User: A phenylalanine on a helix of bacterial 2,3-dehydroadipyl-CoA hydratase lies against two strands of a 64-residue minibinder.

The target sequence is: MLDYSDINCYDIHFMRQFNDAIDSANDDTEIKVVLLKSASARCFCVGADVKAFLANDTSANKEMIDAARSALAKIEASSKIFIAVIGGHTLGGGLEMVMACDLRFAAEGKYVFGLPEVKLGLMPGNGGSVRLPRLIGASRALRLLVTGDNIGPEEAYRIGLVNELCSCEMIDEEAESYARTLAQGASLAIAAIKRSVFDGRHLSLQDALALEDSLVEPLYNSEDAAEGFLAFKEKREPRYRGR

The starting binder is: MKKKRTIIIQLLQDEDGNPVESGINVVVDEDDKNELKEEIKKIKDKYKDKKKYRLTIYLVEQIK

The two are predicted to dock like this:
């Protein structure tokens, strides 16, 4: 089994604070993008502490799981873009958390991604068996889930688990630069695109196209659409205001 | 001047995974300052002598 020394874990206290941080971003109309990082050199997140999980009563574990589920749902429903910036081991509930983000930037390095719950006779409890196949396809996801096998950042990039692979020296700068570009973009359109992509992915083609129509129609008369057209005509950078 | 608001979530756990101490800080950086790095350093320095404990620091960086 994995050696958990020097690895990041989460518990109910973290999940409550994380939920509050997500709420603060969602409640602030000026916030456009959220970066989720760890300041640990070796670990991003390895999920709930297994020892503490087995020692807790059922009620305490349910509270932690529910808080984690709430946080992940808020990320997916948000009008903001959430980007996980990954520089270390990302396992179990930690991988579930970053899969709920909209994008994943990963540093090159000697660390792993995985969902090892099967090795304890368990399965992922916060969307690991739901989100992973939606990201990398059912067959690849099933193989990783039923073995608990780990993959490195290069393989994660190759199969589409992460969107960008960056040097460890540059990843913070690259992720922040990308985030600032999105934040200066047409945020109403970006939010609508996120809704169409996420909410439409499981609809029939006809219903997904109807959803897209409903999302694009309000944009036609937005100030940003007028600015985008004018800036294109004037061959200058647009100055979007998110309205 | 564009500001970046970062919510720092820290948790100190003992060898058994029990939370011993937790904290939340908010840092607002201006483009030309490294206040976030200095606050992270302060947190790490505060707990540097707690070798049997696990310090976890997460950053929720909010971009305008």
């Amino acid at each position: 089994m994995l050696d958990y020394s020097d690895i990041n874990c989460y518990d109910i206290h973290f999940m409550r604070q994380f939920n509050d941080a997500i709420d603060s971003a969602n409640d602030d109309t000026e916030i456009k993008v959220v970066l989720l990082k760890s300041a640990s050199a070796r670990c991003f997140c390895v999920g709930a502490d297994v020892k503490a999980f087995l020692a807790n009563d059922t009620s305490a574990n349910k509270e932690m799981i529910d808080a984690a589920r709430s946080a992940l749902a808020k990320i997916e429903a948000s009008s903001k873009i959430f980007i996980a910036v990954i520089g270390g081991h990302t396992l179990g509930g930690g991988l579930e958390m970053v899969m709920a983000c909209d994008l994943r930037f990963a540093a090159e390095g000697k660390y792993v991604f995985g969902l090892p719950e099967v090795k304890l006779g368990l399965m992922p409890g916060n969307g690991g068996s739901v989100r992973l196949p939606r990201l990398i396809g059912a067959s690849r996801a099933l193989r990783l889930l039923v073995t608990g096998d780990n993959i490195g950042p290069e393989e994660a990039y190759r199969i589409g688990l992460v969107n960008e692979l960056c040097s460890c020296e540059m990843i913070d700068e690259e992720a922040e630069s990308y985030a600032r570009t999105l934040a200066q973009g047409a945020s109403l359109a970006i939010a609508a695109i996120k809704r169409s992509v996420f909410d439409g992915r499981h609809l029939s083609l006809q219903d997904a196209l109807a959803l897209e129509d409903s999302l694009v129609e309000p944009l036609y008369n937005s100030e940003d659409a007028a600015e985008g057209f004018l800036a294109f005509k004037e061959k200058r950078e647009p100055r979007y205001r998110g309205r | 001047m564009k500001k970046k608001r970062t919510i720092i979530i820290q948790l100190l756990q003992d060898e058994d995974g029990n939370p011993v101490e937790s904290g939340i800080n908010v840092v607002v950086d201006e483009d030309d300052k490294n206040e976030l790095k200095e606050e992270i350093k302060k947190i790490k320095d505060k707990y540097k002598d707690k070798k049997k404990y696990r310090l976890t620091i997460y950053l929720v960086e909010q971009i305008k």

How do they fit together?

Advisor: That phenylalanine is the target's F14, touched by binder I9 and Y58. The binder's third strand also pairs, backbone to backbone, with the target stretch from K32 to A39. All structures and effects on binding described here are computed, not measured.

User: The starting design is the current lead, then. What happens with I9M, D31N and I63V?

Advisor: Binder I9 rests on target F14, Q17 and F18, D31 has no steady partner, and I63 lies against target V33, A179 and R180. The variant ranks lower, with no reliable pose. A poorer fit at position 9 or 63 is plausible, but the effects cannot be separated.

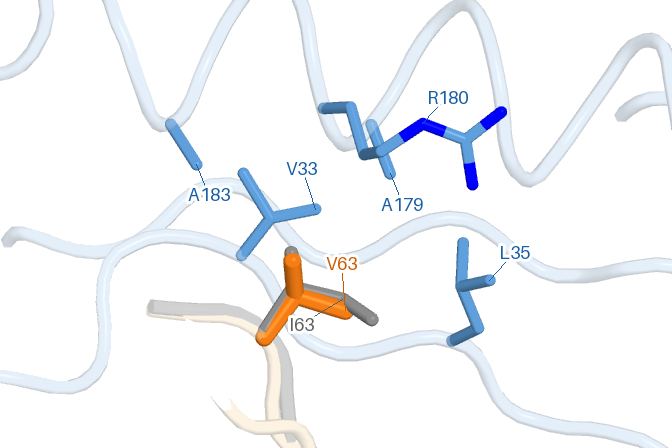
I63V is shown near target V33, A179 and R180, with the old side chain gray, the new one orange and target residues blue. Dashes in these pictures mark polar contacts in a single prediction; the text follows the consensus of the predictions, so the two can differ.

User: What about R5Q, D16Q and K44A?

Advisor: Binder R5 and D16 form salt bridges with target D28 and K51, while K44 hydrogen-bonds to the backbone of target A39. Together the substitutions are predicted to weaken binding. The new contacts are uncertain, though neutral side chains cannot keep those salt bridges.

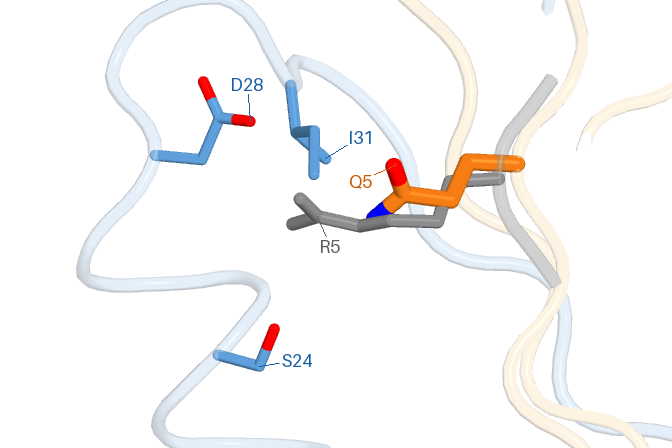
R5Q is shown with target S24, D28 and I31.

User: How do K4V, E61Q and Q62R fare?

Advisor: Binder K4 pairs with target E176, and binder E61 with target K37. Q62 hydrogen-bonds to target A21 and S24 and touches A25 and I31. This variant is expected to be a far weaker binder and cannot be placed with confidence. Lost charge pairs and a bulky arginine may both contribute.

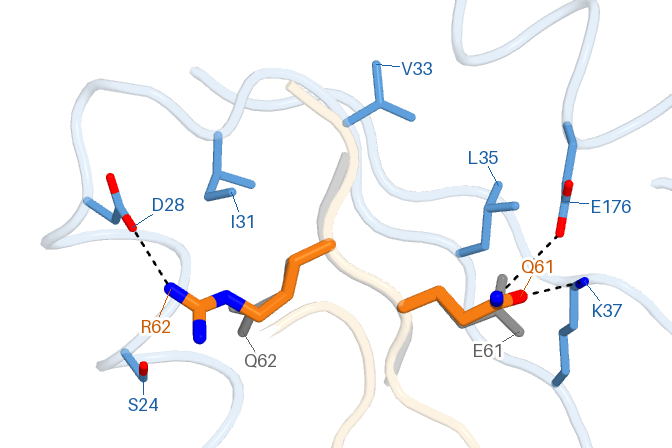
Q62R and E61Q appear with target S24, I31, K37 and E176.

User: And K2E with Q62V?

Advisor: Binder K2 only grazes target R180 and Q184, whereas Q62 has those hydrogen bonds. The pair ranks far lower, without a dependable pose. Valine may be too short for the site, but the charge reversal could matter too.

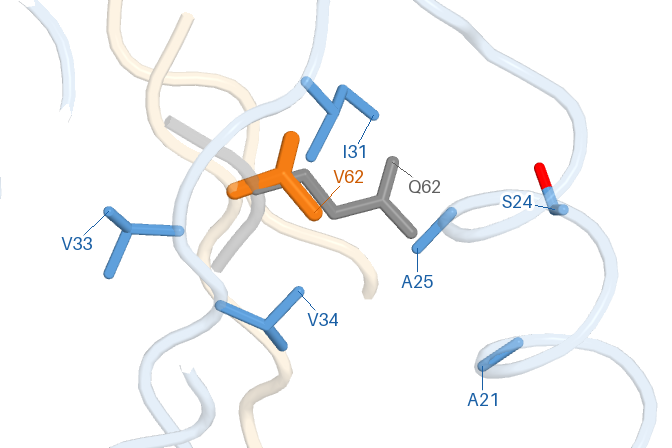
Q62V is drawn among target A21, S24, A25 and I31.

User: What do K4E, R54F and L59S do?

Advisor: Binder K4 and R54 form salt bridges with target E176 and D49, and L59 leans on target K37. The substitutions are predicted to impair binding severely, so the starting design remains the current lead. No trustworthy pose emerges, but the loss of both charge pairs and a nonpolar contact is a reasonable explanation.

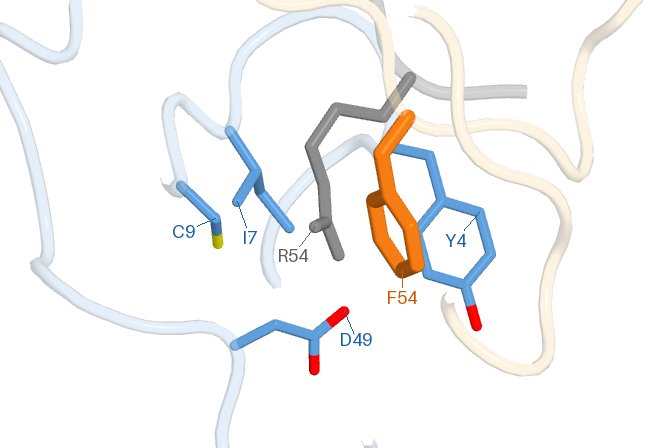
R54F is shown beside target Y4, I7, C9 and D49.

User: What about S22H, I24R and R54K?

Advisor: Binder S22 and I24, on the second strand, hardly reach target Q17, and R54 pairs with target D49. This variant ranks higher and becomes the current lead. H22 hydrogen-bonds to target D11 and rests on H13, R24 still only brushes Q17, and K54 trades the salt bridge for a hydrogen bond to the backbone of target D6. Histidine's greater reach may help, although no substitution is tested alone.

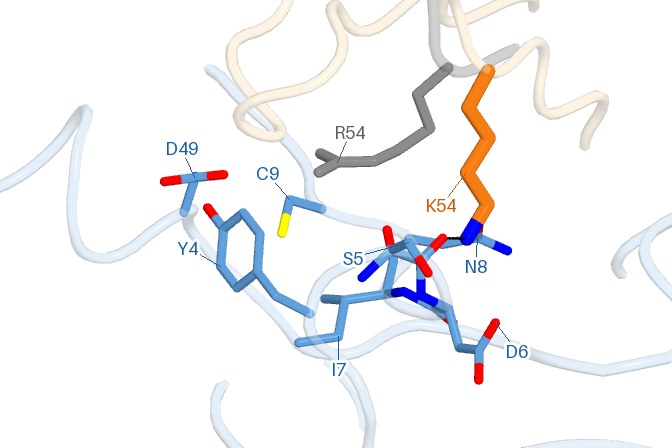
R54K appears with target Y4, D6 and D49.

User: How about I9L and Y58M on top of that?

Advisor: Binder I9 touches target F14, Q17 and F18. Y58, on the third strand, contacts target F14, S38 and F44 and hydrogen-bonds to the F44 backbone. The result is expected to be a far stronger binder, and both substitutions carry forward. L9 keeps the same partners, while M58 meets target F14, F18 and M97, and binder L11 now touches F14 too. Flexible methionine may fit this nonpolar hollow better than a rigid ring, though leucine could share the credit.

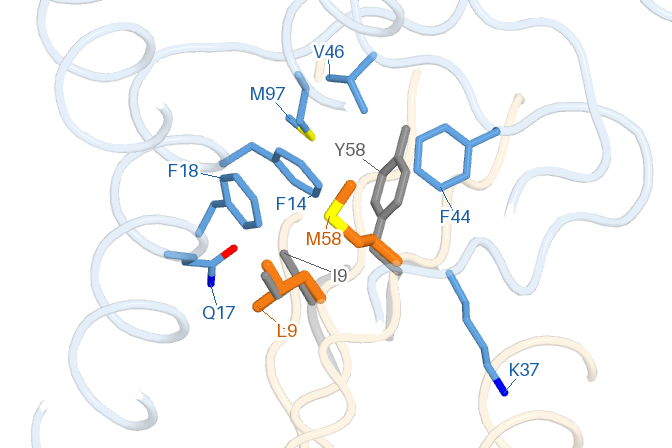
Y58M and I9L are shown with target F14, Q17, F18, F44 and M97.

User: What follows from R5K and L55Q?

Advisor: Binder R5 pairs with target D28 and hydrogen-bonds to the backbone of target S24, while the L55 backbone bonds to target S40. The variant ranks lower. K5 keeps the salt bridge and Q55 the backbone bond, but target S24 loses its bonds to binder positions 5 and 62. Arginine's broader hydrogen-bonding group may suit this spot better.

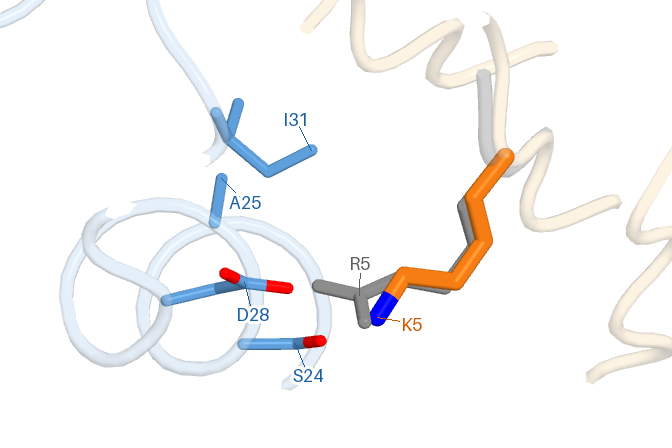
R5K is drawn beside target S24 and D28.

User: And V27T, L59Y and Q62L?

Advisor: Binder V27 makes no lasting contact, L59 lies on target K37, and Q62 bonds to target A21 and S24. This combination is predicted to weaken binding. T27 still has no partner, Y59 spreads across target K37, S38 and A39, and L62 touches target I31 and V34 without glutamine's hydrogen bonds. These contacts do not reveal which change is costly.

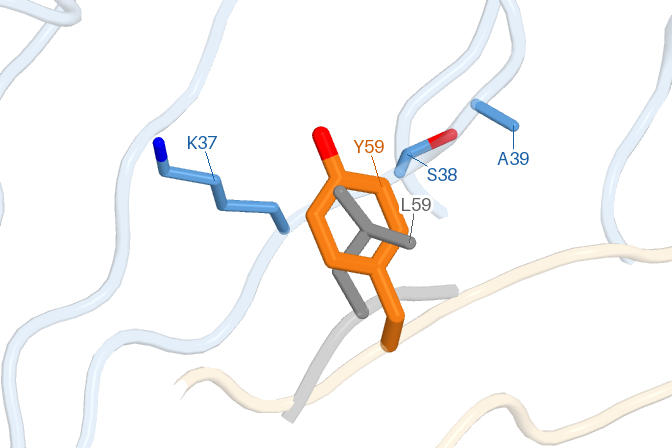
L59Y is shown with target K37, S38 and A39.

User: What happens with Q13M and L59G?

Advisor: Binder Q13 skims target C9 and D49, and L59 covers target K37. The variant ranks far lower. M13 settles against target C9 and D11, while G59 keeps the backbone pairing but loses the packing on K37. Glycine also favors strands poorly, so it may loosen the paired edge.

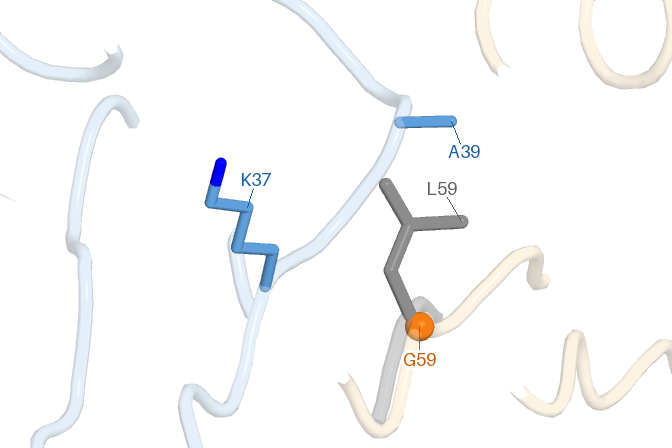
L59G appears beside target K37 and A39.

User: How do I8V, P19H and L59Y compare?

Advisor: Binder I8 has no steady target contact, loop residue P19 touches target D11, and L59 sits on target K37. A far weaker binder is expected. V8 stays out of contact, H19 meets target H13, and Y59 again extends to S38 and A39. Binder I40 and K44 lose their hold on target A39, and H22 its bond to target D11. Tyrosine may crowd its neighbors, or valine may alter the binder's own packing.

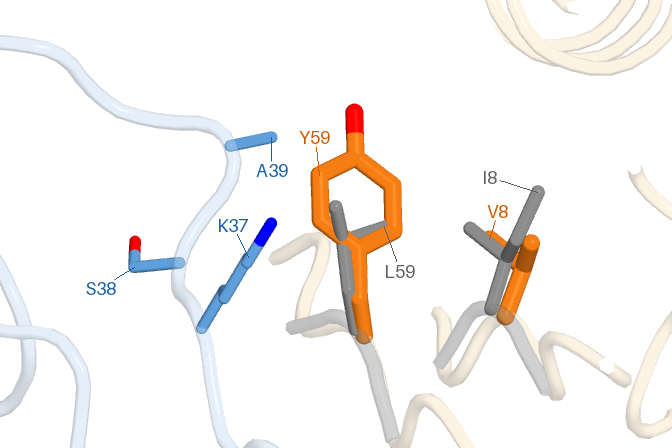
L59Y and I8V are drawn with target K37, S38 and A39.

User: What about L9N with L11Y?

Advisor: On the binder's first strand, L9 contacts target F14, Q17 and F18, and L11 contacts target Y10 and F14. The pair is predicted to impair binding. N9 hydrogen-bonds to target Q17 and the F14 backbone but leaves F18, while Y11 bonds to target D11. The new polar bonds probably do not repay the lost nonpolar packing.

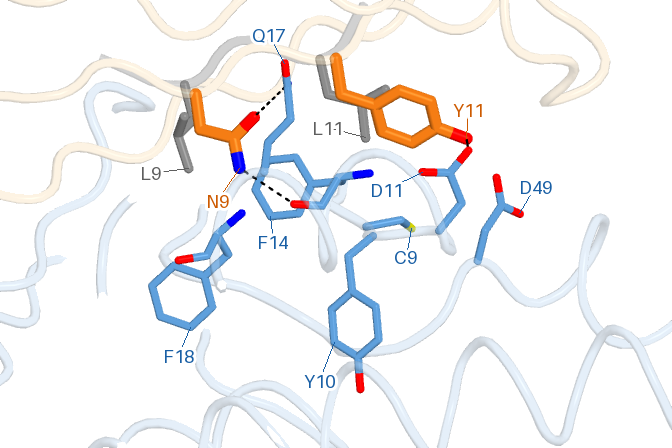
L11Y and L9N are shown with target Y10, D11, F14, Q17 and F18.

User: And L11E, Q13E and I63P?

Advisor: Binder L11 rests on target Y10 and F14, Q13 makes only glancing contact, and I63 pairs with the backbone of target K32 and V33. This variant ranks far lower and has no convincing pose. Proline lacks the backbone NH used in strand pairing, and the glutamates would bring negative charge near target D11, so either could hurt.

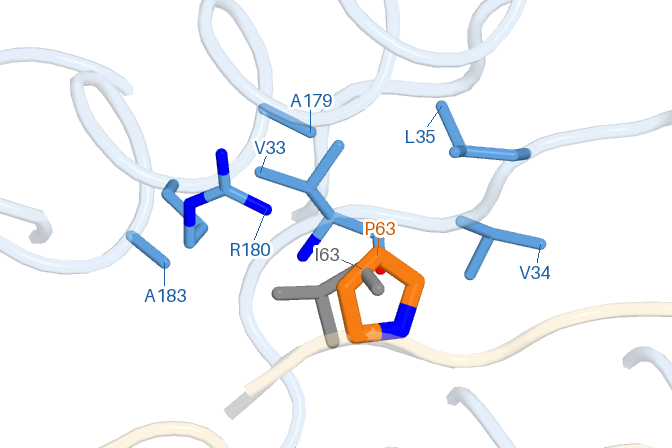
I63P appears among target V33, L35, A179 and R180.

User: What do K4E, L9F and R24M give?

Advisor: Binder K4 pairs with target E176, L9 lies on target F14, Q17 and F18, and R24 scarcely meets Q17. The variant is expected to be a weaker binder. E4 pairs with target R180 instead, F9 also reaches target A21, and M24 rests on Q17. Binder V60 loses contact with target L36, so the larger ring may disturb nearby packing.

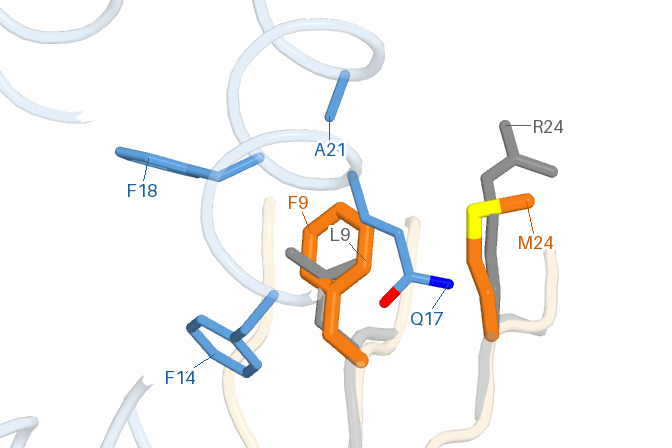
L9F and R24M are drawn with target F14, Q17, F18 and A21.

User: How about Q10K, G17A and E61I?

Advisor: Binder Q10 grazes target F14 and Q17, and G17 grazes target D49. E61 pairs with the backbone of target L35 and forms a salt bridge with K37, though it lies near the like-charged target E176. These substitutions are predicted to weaken binding greatly. The pose is uncertain, but losing the salt bridge may outweigh any relief from repulsion.

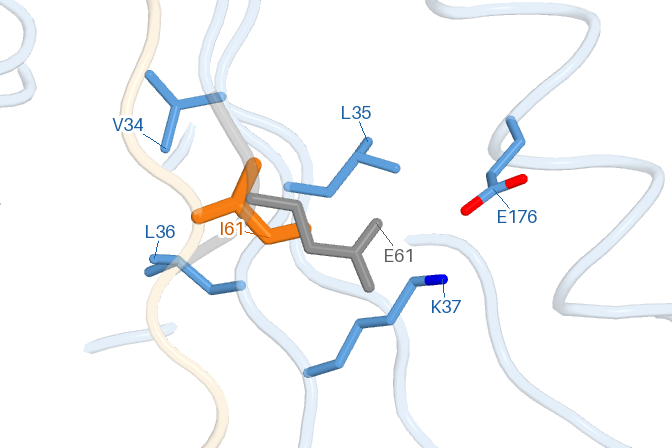
E61I is shown near target L35, K37 and E176, with the variant laid onto the earlier design's pose.

User: What happens with Q13L, P19H and Q62L?

Advisor: Binder Q13 skims target C9 and D49, P19 touches target D11, and Q62 bonds to target A21 and S24. The variant is predicted to improve binding and becomes the current lead. L13 lies on target D11, H19 on H13, and L62 on A25, I31 and V34. Binder Y53 gains backbone pairing with target S5, and K54 a salt bridge with target D49, although H22 loses its bond to D11. Leucine plausibly suits the nonpolar surroundings of position 62. P19H and Q62L each appear earlier in a losing variant with L59Y, which casts suspicion on that tyrosine without isolating it.

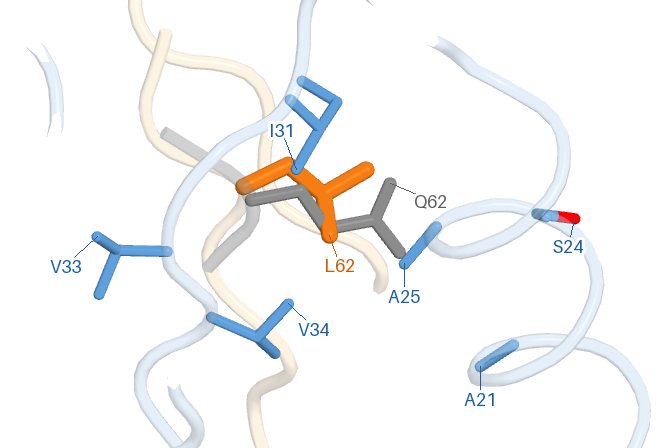
Q62L appears with target S24, A25, I31 and V34.

User: And K50F, M58K and L62P?

Advisor: Binder K50 brushes target D3 and Y4, M58 nestles among target F14, L36, F44, C45 and M97, and L62 covers target A25, I31 and V34. The combination ranks far lower, and its placement is unreliable. Burying a charge and putting proline in the pairing strand are both likely penalties.

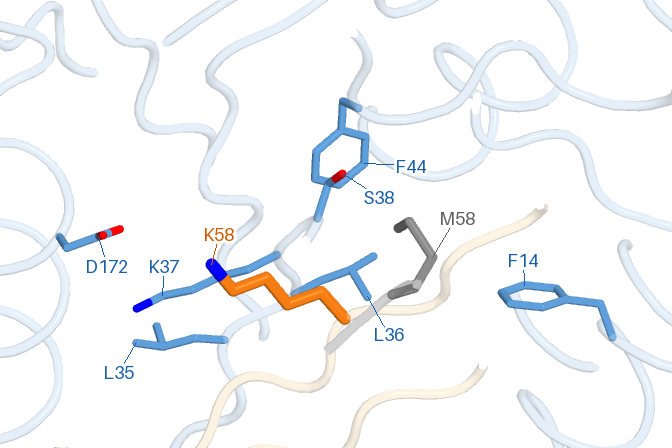
M58K is shown near target F14, L36 and F44, with the variant superimposed on the earlier design's pose.

User: What about I7R and L59F?

Advisor: Binder I7 touches target A21, and L59 touches target K37. This pair is predicted to impair binding sharply. R7 adds a salt bridge with target D20 and a hydrogen bond to S24, and F59 extends to target S38 and A39. However, binder V60 loses target F18 and A21, and L62 loses A25. The bulkier side chains may pry that packing apart.

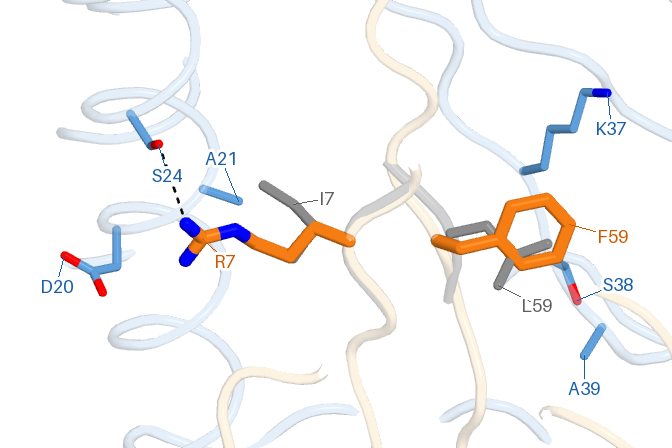
L59F and I7R are drawn with target D20, A21, S24, K37 and A39.

User: Which design comes out best overall?

Advisor: The current lead, carrying I9L, Q13L, P19H, S22H, I24R, R54K, Y58M and Q62L, ranks far higher than the start and has a confidently predicted interface.

Its sequence is: MKKKRTIILQLLLDEDGNHVEHGRNVVVDEDDKNELKEEIKKIKDKYKDKKKYKLTIMLVELIK

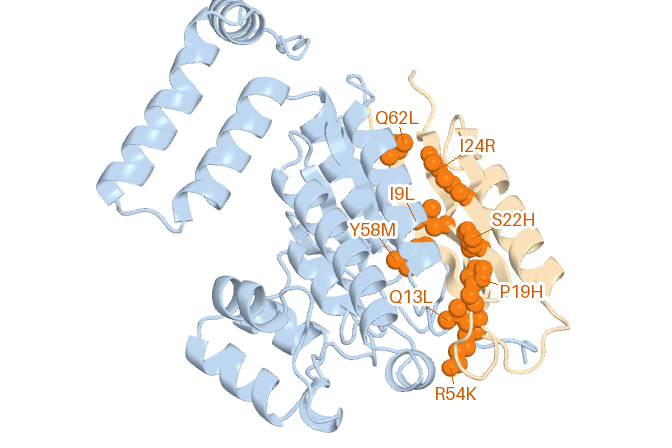
The whole final complex is shown with the target pale blue, the binder pale orange and side chains that differ from the start as orange spheres.

User: What does this target want from a binder?

Advisor: The predictions favor a binder strand, residues 57 to 63, paired along target K32 to A39 and supported by medium-sized nonpolar side chains. Methionine at binder position 58 and leucines at 9 and 11 surround target F14, while V60, L62 and I63 continue the packing. Leucine also suits position 59, where every variant with a smaller or aromatic residue ranks lower.

At the rim, they favor keeping binder K4, R5, D16 and E61 opposite target E176, D28, K51 and K37, with histidines at 19 and 22 beside target H13. They disfavor proline or glycine in the pairing strand, charge at 58, and bulky replacements at 7 or 9 that add contacts while displacing existing packing. Because the substitutions come in groups, each single-position preference remains an inference.